# A minibinder on the surface of GvpL/GvpF

The binder covered a largely helical surface of GvpL/GvpF, a gas vesicle synthesis protein from Actinomycetes. Nonpolar side chains lay among many charged ones, bordered by loops and arginine-bearing strands.

Target sequence: MTATYVYGLVAAGTTLPDDLVGLGPSGRVSLVEHDGVAAIVGDVPDRPLGTRDDLTAHEAVVDTVAAATTVLPMRFPAVVEDSQVVDELLAPHQDRFLRALEQLDGMVQYSLKGRYVEEVLLKEIVEEEPAVAELQERIRGVSEDASYYDRVKLGEIVAKAMEERRDVDANDILDRISPFAEQASPTTPPQPDEVVDIAFLVRRDGVEQFESEVEELGADTHEWLRLRLLGPLAPYDFVPAEE

Starting binder, 73 residues in three helices: MSDTLEAFAYAVIYRFREKGGEFDEEDIEDLVEYMFEILLERVDEGEVDEVEAEEEFKEFVELIEEFMEQRSR

All structures and binding effects here, however plausible, were predicted rather than measured. Each candidate was built on the running best and compared with it.

## The Glu144 edge and helix 1

With E66L, the binder's predicted hold on the target was essentially unchanged. In helix 3, Glu66 had rested against the target's like-charged Glu144. Leucine kept the contact without the repulsion, but the binder's Glu45 lost its salt bridge to target Arg226, perhaps offsetting any gain. The starting design remained the running best.

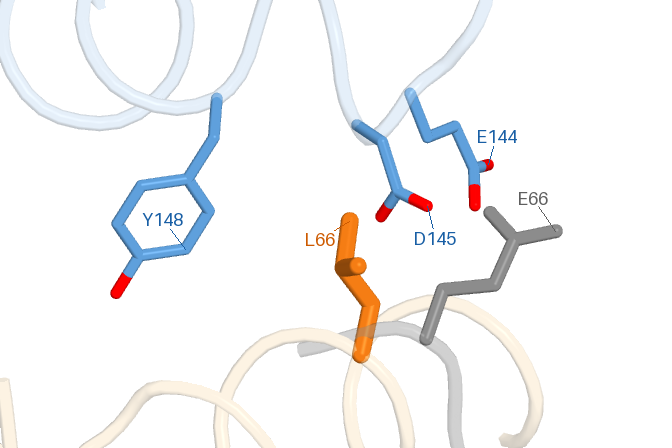
E66L beside target Glu144, Asp145 and Tyr148, with the old side chain gray, the new one orange and target residues blue. These views use one predicted model apiece and draw its polar contacts as dashes; only those that persist from model to model count as bonds in the text.

Due to T4I, F8I and E47Y together, the modelled interaction was undermined. In helix 1, Thr4 and Phe8 had both touched target Leu122, while the loop residue Glu47 had paired with target Arg226. The candidate could not be placed reliably, so its new contacts were unknown, and it was dropped.

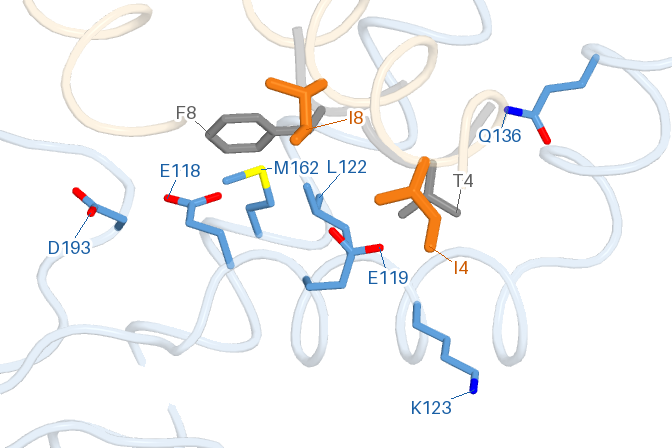
T4I and F8I near target Glu118, Glu119, Leu122 and Met162.

The Y14W, E41R and Q70N candidate was set against the running best, and its predicted binding was indistinguishable. Trp14 extended tyrosine's helix 1 contacts to target Lys160. In helix 2, Arg41 traded salt bridges with target Arg115 and Arg226 for ones with Glu118 and Asp193, while Asn70 lost glutamine's hydrogen bonds. Gains and losses may have cancelled, and nothing was kept.

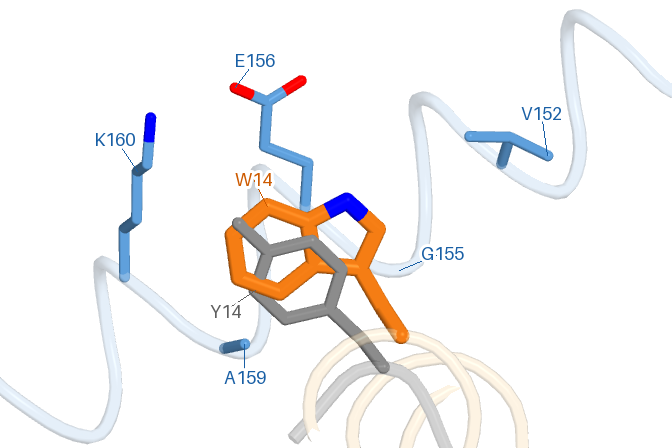
Y14W beside target Gly155, Glu156, Ala159 and Lys160.

With D3Q, E45W and L63K, the predicted hold loosened. Asp3 and Glu45 had formed salt bridges with target Arg140 and Arg226, respectively, and Leu63 had grazed target Arg151. Removing acids and adding a lysine near arginines may have been costly, but this rejected candidate gave no dependable structure to check.

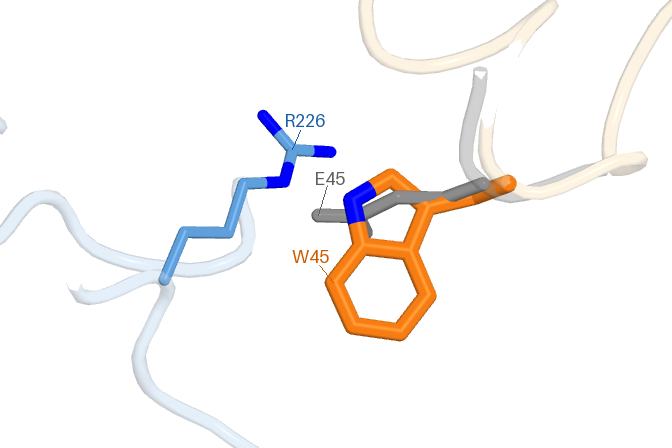
E45W near target Arg226, laid onto the earlier design's pose.

Due to E6R, A11Q and R15E, all in helix 1, the computed interaction was weakened. Glu6 had lacked a steady partner, Ala11 had fitted against target Val158 and Ala159, and Arg15 had paired with target Glu163. Crowding at position 11 and repulsion at 15 were plausible causes, though the placement was uncertain. The running best stood.

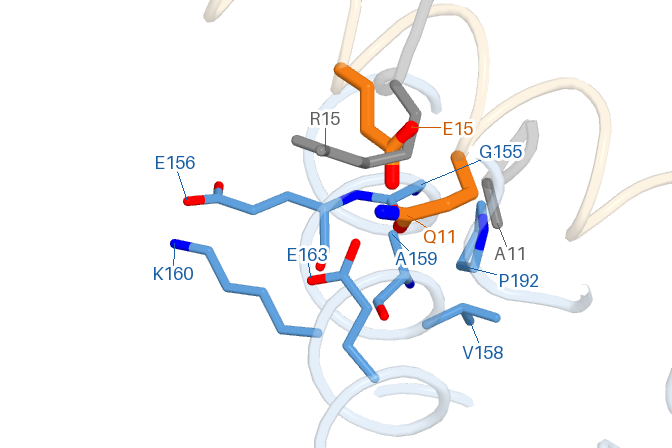
R15E and A11Q near target Val158, Ala159 and Glu163, laid onto the earlier design's pose.

## Around Arg226 and Tyr148

The E45Y candidate was compared with the running best, and its predicted binding was far superior. This helix 2 position gave up its salt bridge to target Arg226, but tyrosine still lay against that arginine and added a hydrogen bond to the backbone of target Leu227. A ring tipped with a hydroxyl apparently suited this strand better than a charge did. This became the running best.

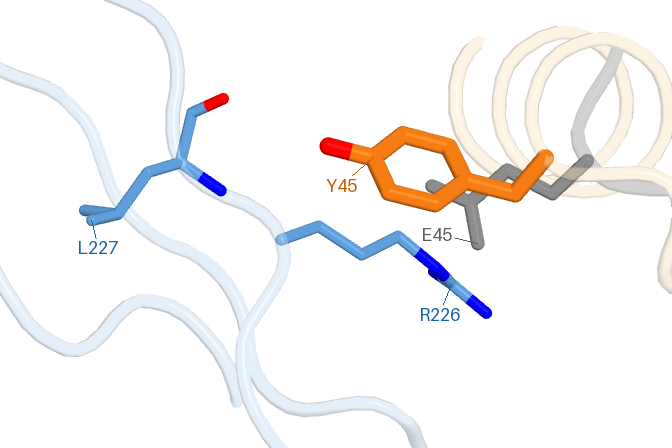
E45Y beside target Arg226 and Leu227.

With V12L, I38V and Q70F, the modelled hold tightened. Leu12 extended a light contact to target Pro192, and Val38 stayed against target Arg115. Phe70 replaced glutamine's hydrogen bond to target Asp145 with close contact there and remained against Tyr148, a natural partner for an aromatic ring. The binder's Arg73 also gained a salt bridge to Asp145. All three mutations were carried forward, their separate contributions unknown.

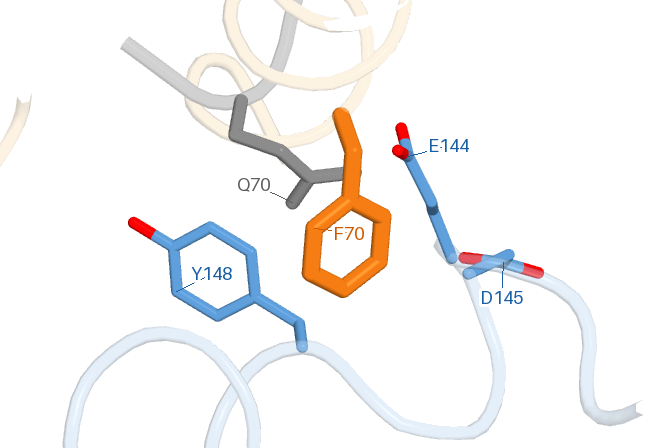
Q70F beside target Glu144, Asp145 and Tyr148.

Due to L12A, E41M and F70I, the predicted interaction was severely undermined. Ala12 retained only a faint touch on target Gln191, Met41 lay against target Arg115 without glutamate's salt bridge, and Ile70 met target Tyr148 without a ring. The binder's Tyr34 also lost its hydrogen bond to Arg115. Several losses probably added up, and the candidate was discarded.

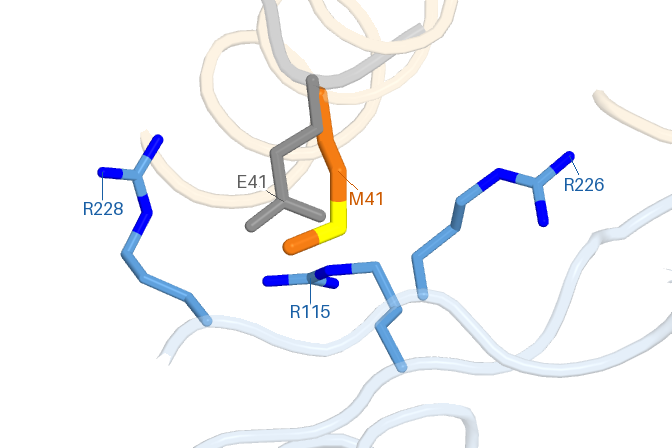
E41M beside target Arg115, Arg226 and Arg228.

Set against the running best, the R71Q candidate was predicted to bind about equally well. In helix 3, Arg71 had leaned on target Tyr148, which glutamine only brushed, while the binder's Glu37 gained a salt bridge to target Arg115. The arginine's contact seemed dispensable, but the mutation was not adopted.

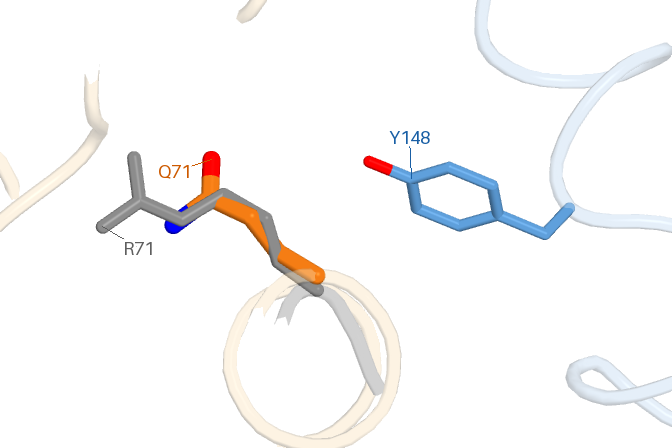
R71Q beside target Tyr148.

With L5P, L63E and R71L, the computed hold loosened sharply. Pro5 lost leucine's light contact with target Glu118 and Glu119, and may have distorted helix 1, since proline lacks a backbone NH. Glu63 paired with target Arg151 but sat near the like-charged Glu144, while Leu71 preserved contact with target Tyr148. None was retained.

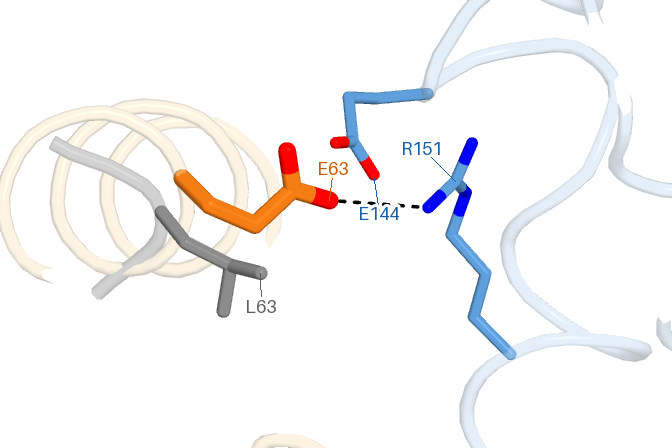
L63E between target Glu144 and Arg151.

## The acidic patches and the Asp193 loop

Due to T4M, R15Y and R42Y, the modelled interaction was greatly weakened. Thr4 had touched target Glu119 and Leu122, Arg15 had paired with target Glu163, and Arg42 with target Glu118 and Glu119. Tyrosines could not supply those salt bridges, a possible reason for the decline, although no trustworthy arrangement emerged. The running best was unchanged.

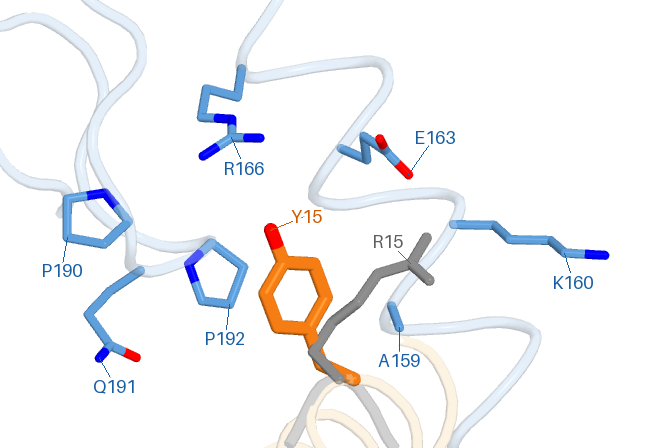
R15Y near target Glu163, Arg166 and Pro192.

The L5Y candidate was weighed against the running best, and its predicted binding was much the same. Leu5 had skimmed target Glu118 and Glu119, and tyrosine skimmed only Glu118, suggesting a peripheral position. The binder's Arg42 and Arg73 lost their salt bridges without evident cost. Leucine stayed.

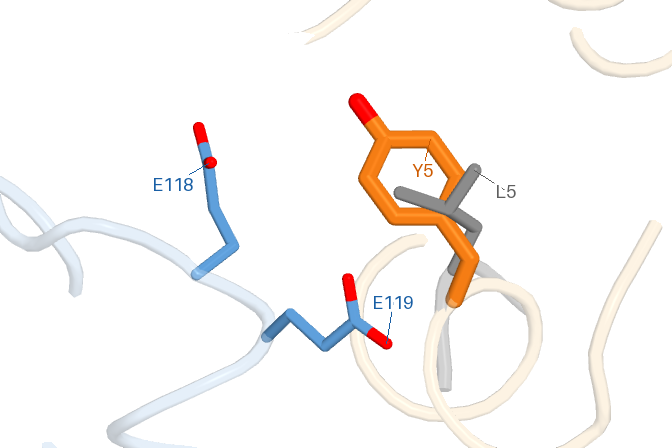
L5Y near target Glu118 and Glu119.

With Y34N and Y45S, the predicted hold became far looser. Tyr34 had hydrogen-bonded to target Arg115 and Asp193 and covered the loop from Gln191 to Glu194, while Tyr45 had engaged target Arg226 and Leu227. The shorter replacements probably could not span those gaps, though their placement was unresolved. Both tyrosines were kept.

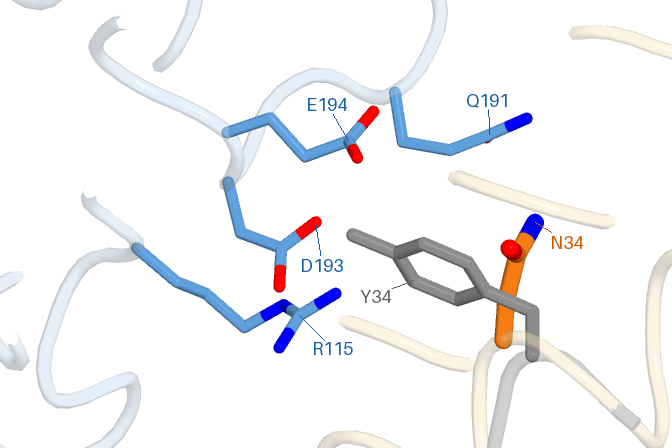
Y34N near target Arg115, Gln191, Asp193 and Glu194, laid onto the earlier design's pose.

Due to E6D, E47Y and F70A, the computed interaction suffered badly. The shorter Asp6 lost a salt bridge to target Arg151, and Tyr47 exchanged one with target Arg226 for contact with Val117. Ala70 still touched target Tyr148, but with much less surface than phenylalanine. Any of these could have contributed, and the candidate was set aside.

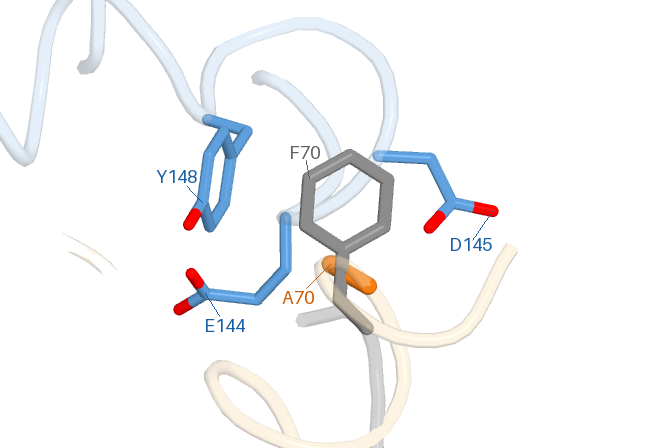
F70A beside target Glu144, Asp145 and Tyr148.

## The Leu122 patch and the Glu144 edge

Against the running best, the A7L and F8L candidate showed superior predicted binding. Ala7 had only grazed the target, whereas Leu7 nestled against its Leu122, Val132, Gln136, Leu154 and Val158. Leu8 kept target Glu118 and Asp193 but gave up Leu122 and Met162. Filling the mostly nonpolar patch from position 7 was a likely benefit, though neither mutation was tried alone. Both were carried forward.

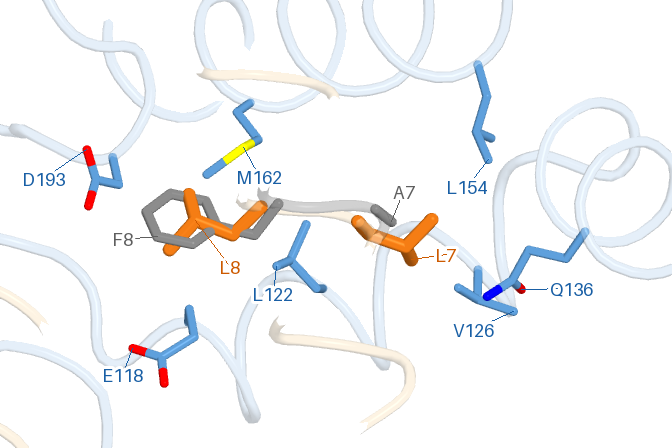
F8L and A7L near target Leu122, Gln136, Leu154 and Met162.

With L5Y, E65L and E66S, the modelled hold slackened. Tyr5 lost leucine's slight touch on target Glu118, and position 65 had no steady partner before or after. Ser66 replaced repulsion from target Glu144 with a hydrogen bond, while the binder's Leu7 lost contact with target Leu122. These mixed changes did not clearly explain the decline, and the candidate was dropped.

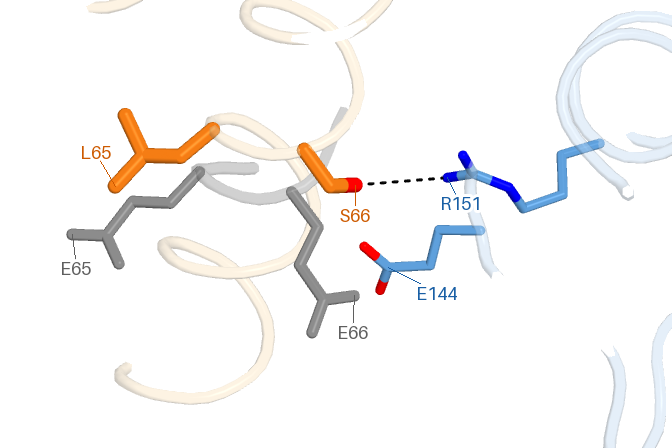
E66S and E65L, shown with target Glu144 and Arg151.

## The whole interface

The best design overall carried A7L, F8L, V12L, I38V, E45Y and Q70F, and was predicted to bind far better than the starting design, with a confidently modelled interface.

Final binder: MSDTLELLAYALIYRFREKGGEFDEEDIEDLVEYMFEVLLERVDYGEVDEVEAEEEFKEFVELIEEFMEFRSR

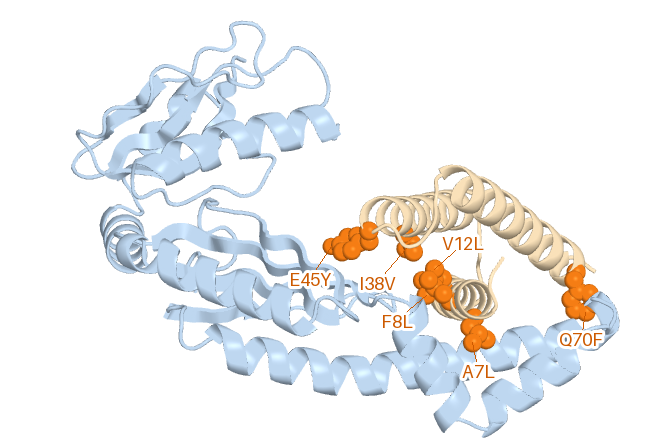
The final complex, with the target pale blue, the binder pale orange and side chains that differ from the start as orange spheres.

The predictions favored nonpolar side chains along binder helix 1: leucine at 7 against the target's Leu122 and Leu154, leucines at 8 and 12 by its Gln191–Asp193 loop, and a small Ala11 against its Val158 and Ala159. They also favored aromatic residues, with binder Tyr34 at target Arg115 and Asp193, Tyr45 at target Arg226, and Phe70 at target Tyr148. Tyr45 was the only gain isolated to a single mutation, although its hydrogen bond to target Leu227 was not evident in the final model.

Around these contacts, the favored design kept binder Arg15 opposite target Glu163, and binder Glu41 and Glu47 by the target's arginines. Binder positions 5, 66 and 71 each tolerated a substitution without predicted gain. On evidence from combined mutations only, the predictions argued against proline in helix 1, removing several salt bridges at once, and shrinking the aromatic side chains at 34, 45 and 70.